Designing a minibinder against a Microviridae nonstructural protein

The target was a nonstructural protein from Microviridae sp., or possibly one domain of it. Its site combined helices, strands and loops, with hydrophobic side chains lying among charged ones.

The target sequence: MKLTIFSIYDEKAQAFITPFALPQAGMAMRTFADCCNNPEHAFGKHPHDYTLFQIGEFDDETAAITPTKKPLGNGVEFVALELADKQEQLEMTAALDEQEEKTDDVTGTAFPANA

The starting binder, 67 residues long: SNEEKKIEEELFRLYIGMFDVIHKRYEAERDFKKGKLSEEEYERLMAEYEEEWKEIMREIAEAEKRQ

Folding the sequences together gives this model.
């Protein structure tokens, strides 16, 4: 399996935190967003201080590492996106009564191209 | 499925915990470099965080096997 290597840059200290690997960037971005939007988490206390980076790929069969350096976003950007989504969901909930099923069923059936 | 959603939710809880340990280790190292921690305190914290890391990695591996 190929894993994506990430790090979080501490803007105040101008240093990268110890790297970690996840299967793909979307998982790191979601986790980072959740941390930045949690006021009990260190990243959530000071989201401006932290920037998520993709810094490489790791092949767990060969140990090959392919370096890269791609900023994925500062913590503030993930807080702003969460606020926009939350406001949209609140508006939808206020407009919807409780009769509509969650769209997670639709996502769970998202296609198999042929099934 | 309902079970697949439970496994995904558990994985993201574990990933959040992983980010927490990563940050705790980083902060302890910074505090040690700044002289806010003795060598003994630093070593104790880093050993504690290593145990937390091992447990989180074990739980992630178990959850991934269930998918």
């Amino acid at each position: 399996m190929k894993l994506t290597i990430f790090s979080i840059y501490d803007e105040k200290a101008q240093a990268f935190i110890t790297p970690f690997a996840l299967p793909q960037a979307g998982m790191a971005m979601r986790t980072f967003a959740d941390c930045c939007n949690n006021p009990e988490h260190a990243f959530g206390k000071h989201p401006h201080d932290y920037t998520l980076f993709q810094i490489g790929e790791f092949d767990d069969e060969t140990a090959a590492i392919t370096p890269t350096k791609k900023p994925l976003g500062n913590g503030v950007e993930f807080v702003a996106l969460e606020l926009a989504d939350k406001q949209e969901q609140l508006e939808m909930t206020a407009a919807l009564d409780e009769q509509e099923e969650k769209t997670d069923d639709v996502t769970g059936t998202a296609f198999p191209a042929n099934a | 499925s309902n079970e697949e959603k439970k496994i995904e939710e558990e994985l993201f809880r574990l990933y959040i915990g992983m980010f927490d340990v990563i940050h705790k280790r980083y902060e302890a190292e910074r505090d040690f470099k700044k002289g806010k921690l003795s060598e003994e305190e630093y070593e104790r914290l880093m050993a504690e965080y290593e145990e937390e890391w091992k447990e989180i990695m074990r739980e992630i591996a178990e959850a991934e096997k269930r998918q």

All structures and binding effects were computed rather than measured, and may be mistaken. The binder met the target through its first helix, and each step edited the running best, initially this starting design.

The first step, p.Glu48Lys, reversed a charge on the binder's second helix, where the glutamate had no lasting target contact. The predicted interaction lost much of its strength against the running best. The variant could not be placed reliably, and the contacts offered no explanation.

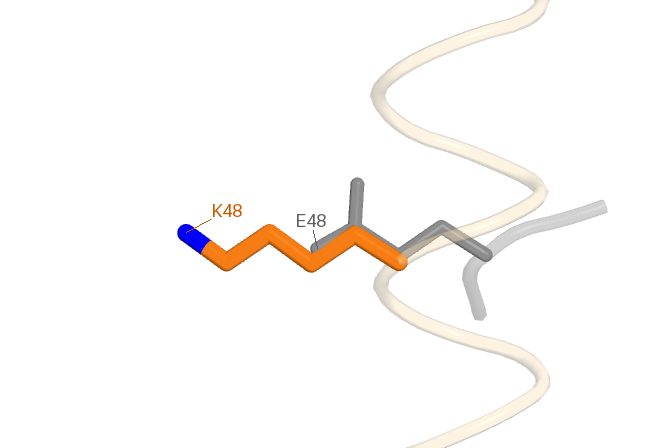
The p.Glu48Lys edit, old side chain gray and new orange; target residues, blue in close-ups, are too distant to appear. Throughout, dashed lines are the polar contacts of just the one model drawn; some don't hold up in repeat predictions, and the text doesn't count them.

Next, p.Phe19Tyr altered a ring nestled among target Ile8, Phe20, Thr31, Phe32 and Cys35. Put simply, the binder was predicted to stick far less tightly. No dependable binding mode emerged, perhaps because this largely hydrophobic pocket accommodated a hydroxyl poorly.

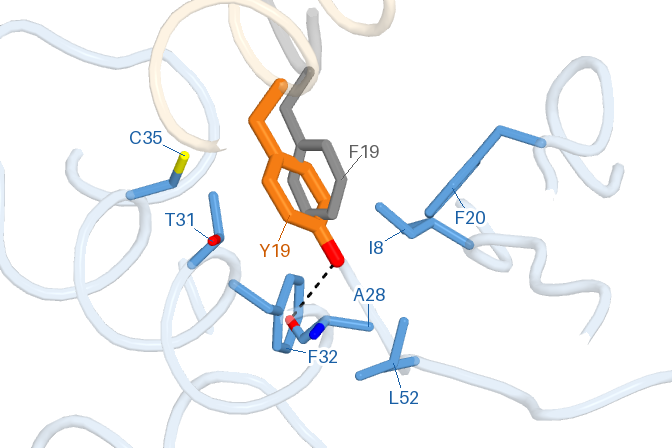
The p.Phe19Tyr edit among target Ile8, Phe20, Thr31, Phe32 and Cys35.

The third step, p.Lys5Arg, changed a residue with no persistent partner on the target. With this edit, engagement was expected to be severely impaired. The complex became uncertain, for reasons the contacts did not reveal.

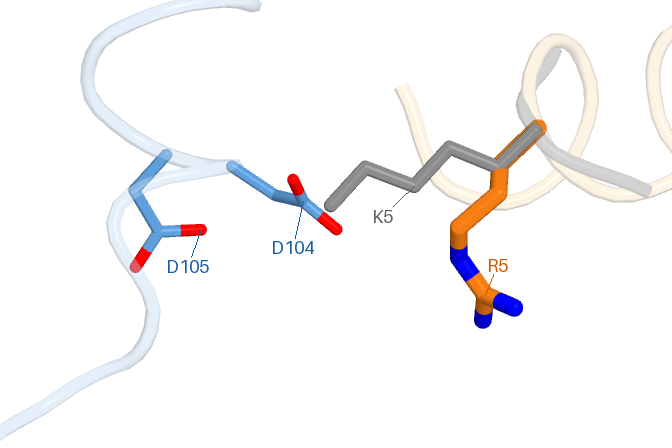
The p.Lys5Arg variant overlaid on the earlier pose, near target Asp104 and Asp105.

Then came p.Tyr26Phe, at a tyrosine that hydrogen-bonded to target Asp10 and rested against Asp10 and Ile17. Introduced into the binder, it left predicted affinity roughly conserved. The phenylalanine lost the hydrogen bond but touched target Ala13 and Ala15 as well, which may have compensated. The edit was not kept.

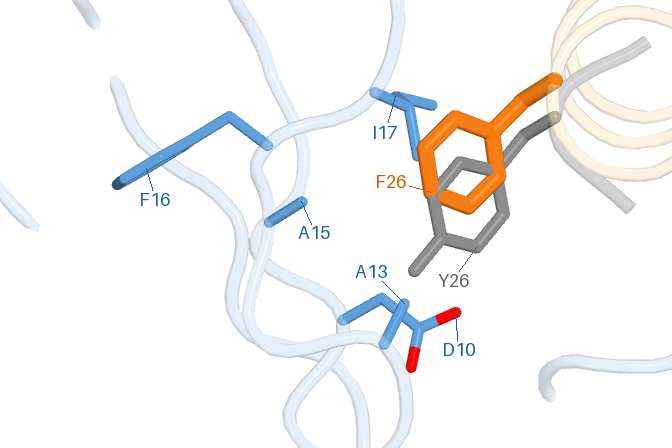
The p.Tyr26Phe edit beside target Asp10, Ala13, Ala15 and Ile17.

The fifth step combined p.Lys5Arg, p.Ile22Trp and p.Glu27Ser. The isoleucine had lain against target Ile17 and Phe20, while the glutamate grazed target Tyr50. This binder greatly underperformed the running best in modelled binding, with no trustworthy placement. Tryptophan may have been too bulky, but p.Lys5Arg had already caused a large loss alone.

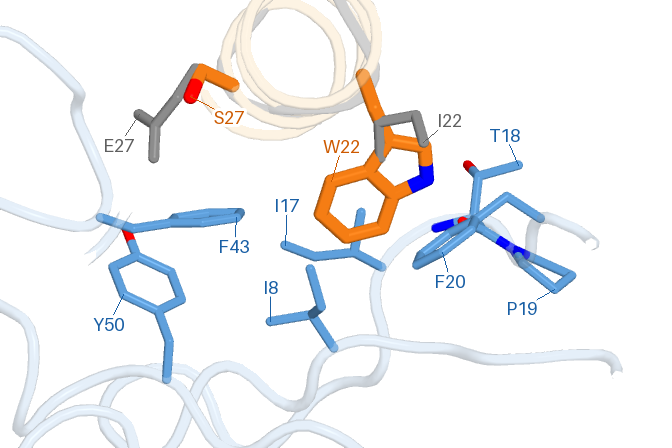
The p.Ile22Trp and p.Glu27Ser edits overlaid on the earlier pose, near target Ile17, Phe20 and Tyr50.

The sixth brought p.Lys5Ser, p.Phe19Leu, p.Ile22Val and p.Glu27Arg, changing two residues that touched target Phe20. With these in place, the binder was predicted to underperform the running best. Its position was unresolved. Shrinking two hydrophobic side chains together might have loosened the fit, though no edit was isolated.

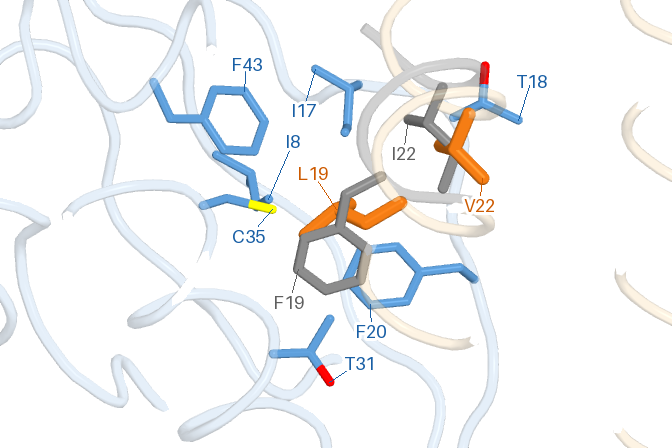
The p.Phe19Leu and p.Ile22Val edits near target Ile8, Ile17 and Phe20.

In the seventh, p.Met18Glu, p.Phe19Gln and p.Tyr26His replaced a methionine lying on target Phe20 and Leu22, the pocket phenylalanine, and the tyrosine bonded to target Asp10. The computed interaction lost strength against the running best. No clear arrangement emerged, plausibly because polar groups now faced a greasy surface.

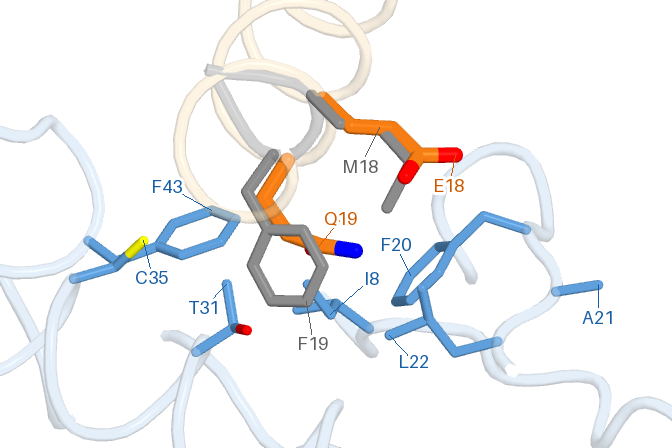
The p.Phe19Gln and p.Met18Glu edits overlaid on the earlier pose, near target Ile8, Phe20 and Leu22.

The eighth, p.Glu27Gln, neutralized the side chain that brushed target Tyr50. The binder was predicted to hold on much less tightly. It had no reliable placement, a result that so faint a contact did not explain.

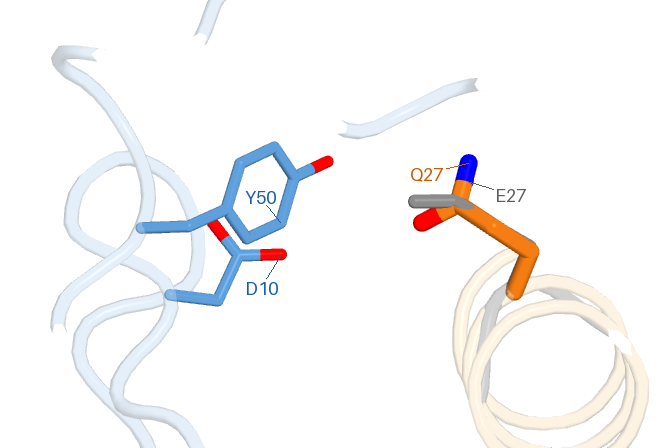
The p.Glu27Gln edit near target Asp10 and Tyr50.

Next, p.His23Tyr replaced a histidine that sat against target Ala42, Phe43 and Tyr50 and hydrogen-bonded to the last. Engagement was expected to be enhanced, and this variant became the running best. The tyrosine kept those neighbors without the hydrogen bond, suggesting that a larger ring suited this aromatic patch. Binder Phe12 also reached target Thr31 and Asp34.

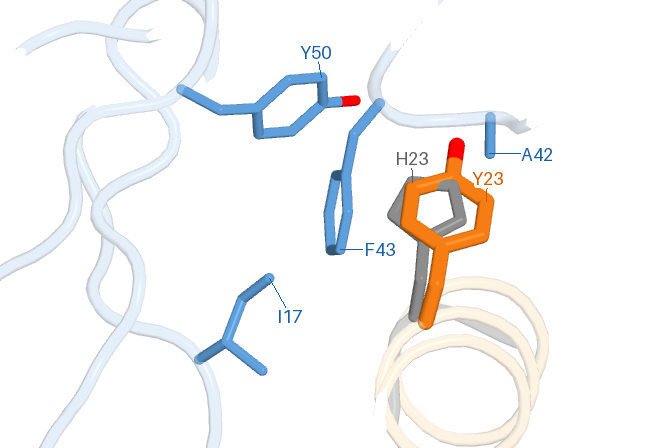
The p.His23Tyr edit beside target Ala42, Phe43 and Tyr50.

The tenth step joined p.Glu9Leu, p.Phe12Met, p.Tyr15Phe and p.Tyr23Phe. Binder Glu9 had formed a salt bridge with target Arg30, and binder Phe12 and Tyr15 had covered the target helix around Met27 and Thr31. Together, the edits compromised predicted affinity. The salt bridge vanished and the methionine only skimmed the helix, either of which could have mattered, while both new phenylalanines kept their predecessors' partners.

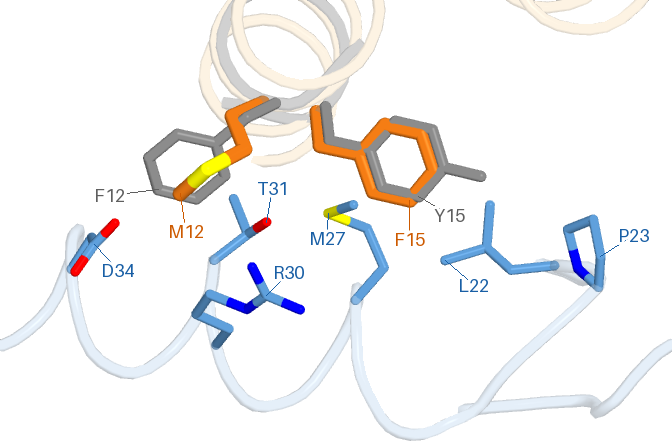
The p.Tyr15Phe and p.Phe12Met edits near target Met27, Arg30 and Thr31.

The eleventh made p.Glu8Phe, p.Tyr23His and p.Arg30Tyr. The glutamate had lightly touched target Met27 and Arg30, the tyrosine had occupied the aromatic patch, and the arginine had paired with target Asp10. This binder fell far behind the running best in predicted binding, with no settled pose. Undoing the earlier gain and removing a salt bridge may both have contributed.

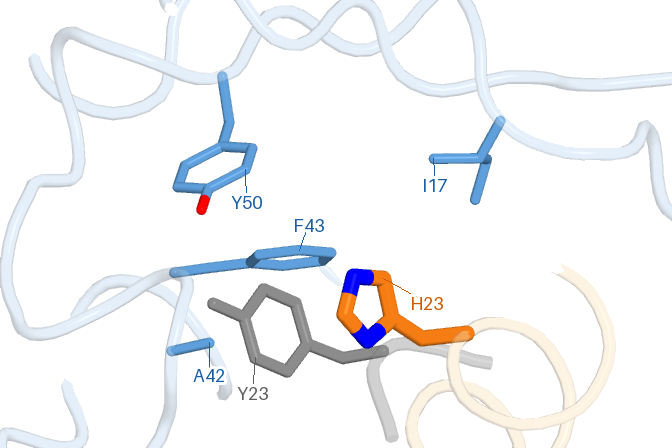
The p.Tyr23His edit beside target Ala42, Phe43 and Tyr50.

Then p.Tyr26Val revisited the ring beside target Asp10 and Ile17. With valine in place, the modelled binder appeared to underperform the running best by a wide margin. Its placement was doubtful. Since phenylalanine had been tolerated, losing the ring probably mattered more than losing the hydroxyl.

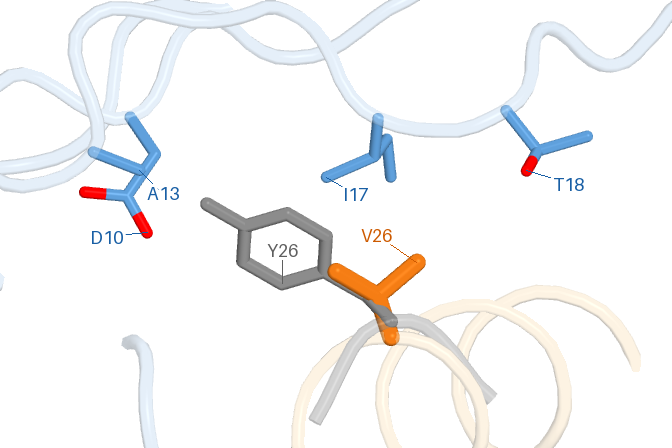
The p.Tyr26Val edit near target Asp10, Ala13 and Ile17.

The thirteenth step combined p.Phe19Met in the hydrophobic pocket, p.Ile22Leu against target Phe20, and p.Tyr26His beside target Asp10. The predicted interaction gained greatly in strength, and all three were carried forward. Methionine kept the pocket contacts, leucine added target Thr18, and histidine preserved the hydrogen bond to Asp10. Binder Glu8 also gained a salt bridge with target Arg30. Methionine and leucine both favor helices, which may have helped, but the credit could not be divided.

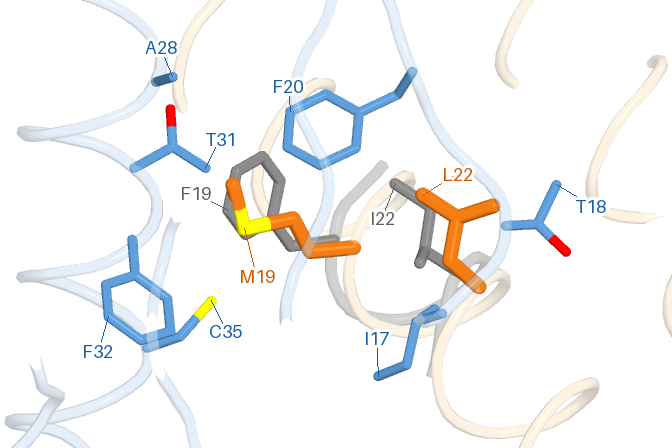
The p.Phe19Met and p.Ile22Leu edits near target Thr18, Phe20, Phe32 and Cys35.

The fourteenth brought p.Phe12Leu, p.Ile16Val, p.Met19Ile and p.Tyr23Phe. The first two residues had lain along the target helix between Met27 and Cys35, the others in the pocket and aromatic patch. Put simply, the binder was predicted to stick more tightly, and it became the running best. Leucine met target Arg30, Thr31 and Asp34, valine met Cys35, isoleucine met Ile8, Phe20 and Phe43, and phenylalanine held the patch. Binder Tyr15, Met18 and Asp20 gained target Pro23, Leu22 and His41 respectively, so smaller side chains perhaps let the helix settle better.

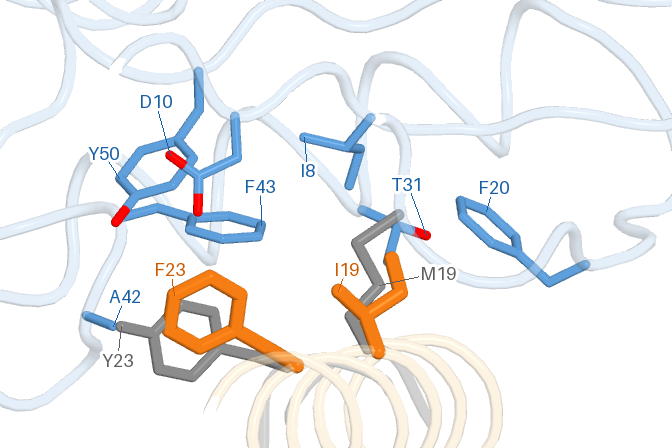
The p.Met19Ile and p.Tyr23Phe edits near target Ile8, Phe20, Phe43 and Tyr50.

Next came p.Ile19Thr, p.Leu22Met, p.Phe23Trp and p.Arg30Tyr, changing three central hydrophobic residues and an arginine beside target Lys12 and Ala13. Engagement was expected to be heavily impaired. Threonine and tryptophan made hydrogen bonds to target His41 and Tyr50 respectively, but the isoleucine's hydrophobic contacts were gone. That loss may have outweighed the new bonds.

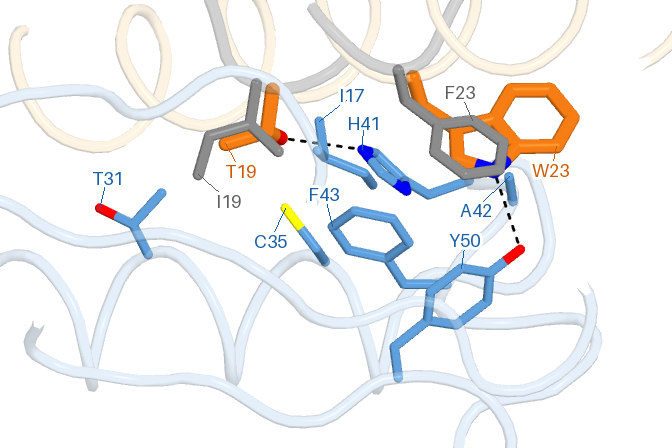
The p.Phe23Trp and p.Ile19Thr edits near target Cys35, His41, Phe43 and Tyr50.

The sixteenth step made p.Ile19Met, p.Leu22Ile, p.His26Tyr and p.Glu27Asp, at two residues touching target Phe20 and two near target Asp10. Introduced together, they sharply compromised computed affinity. Methionine missed target Ile8, isoleucine missed Thr18, and aspartate had no regular partner, although tyrosine kept the hydrogen bond. The first three residues had each served in an earlier running best, so their value may have depended on their neighbors, or the aspartate may have been costly.

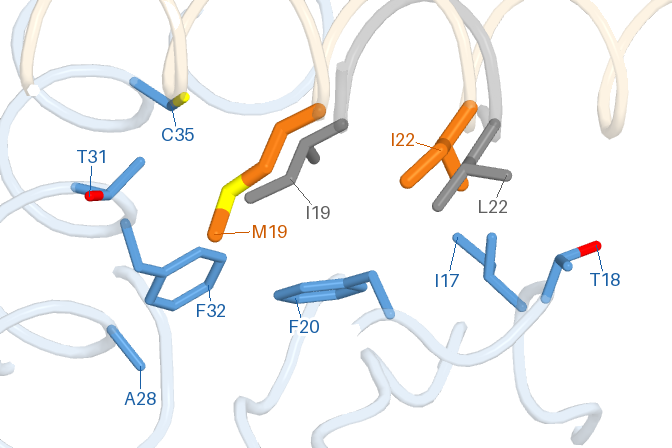
The p.Ile19Met and p.Leu22Ile edits near target Thr18, Phe20 and Thr31.

Then p.Leu22Phe replaced the leucine resting on target Thr18 and Phe20. This binder underperformed the running best in predicted binding. The ring kept both partners, but binder Met18 lost target Leu22, hinting that extra bulk disturbed nearby packing.

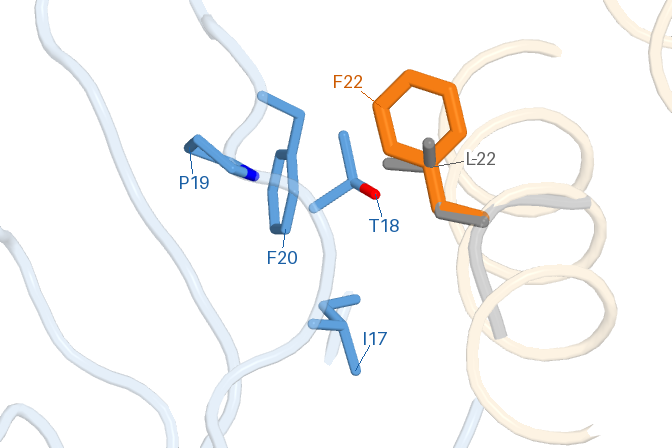
The p.Leu22Phe edit beside target Ile17, Thr18, Pro19 and Phe20.

The overall best came from the fourteenth step, with a confidently modelled interface and far better predicted binding than the start. Its net edits were p.Phe12Leu, p.Ile16Val, p.Phe19Ile, p.Ile22Leu, p.His23Phe and p.Tyr26His.

Its sequence: SNEEKKIEEELLRLYVGMIDVLFKRHEAERDFKKGKLSEEEYERLMAEYEEEWKEIMREIAEAEKRQ

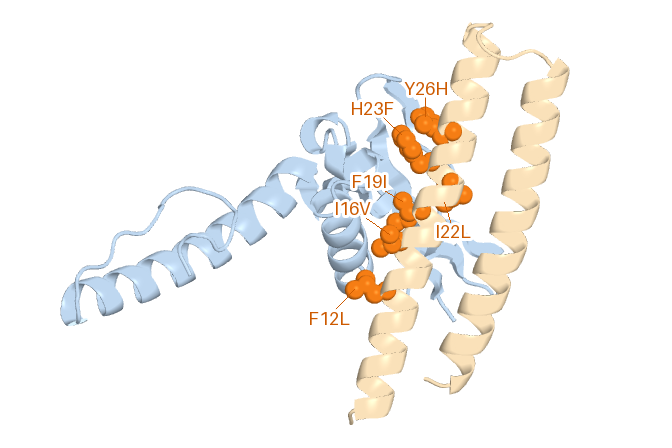
The final complex, target pale blue and binder pale orange, with side chains that differ from the start as orange spheres.

For this target, the predictions favored a helix with a hydrophobic face. At its center, they favored isoleucine or methionine at binder position 19, in the pocket by target Ile8 and Phe20, and leucine at binder position 22. They favored phenylalanine or tyrosine at binder position 23, against target Phe43 and Tyr50, and a ring at binder position 26, where histidine hydrogen-bonded to target Asp10. Binder Leu12, Tyr15, Val16 and Met18 extended this face, and binder Glu8 paired with target Arg30. Many of these preferences rested on grouped edits.

The predictions disfavored variants with polar groups at binder position 19, aromatic bulk at 22, valine at 26, or any tested replacement of binder Glu27. They also favored leaving binder Lys5 and Glu48 alone, although neither steadily touched the target. Overall, well-fitted hydrophobic packing appeared to count for more than added hydrogen bonds.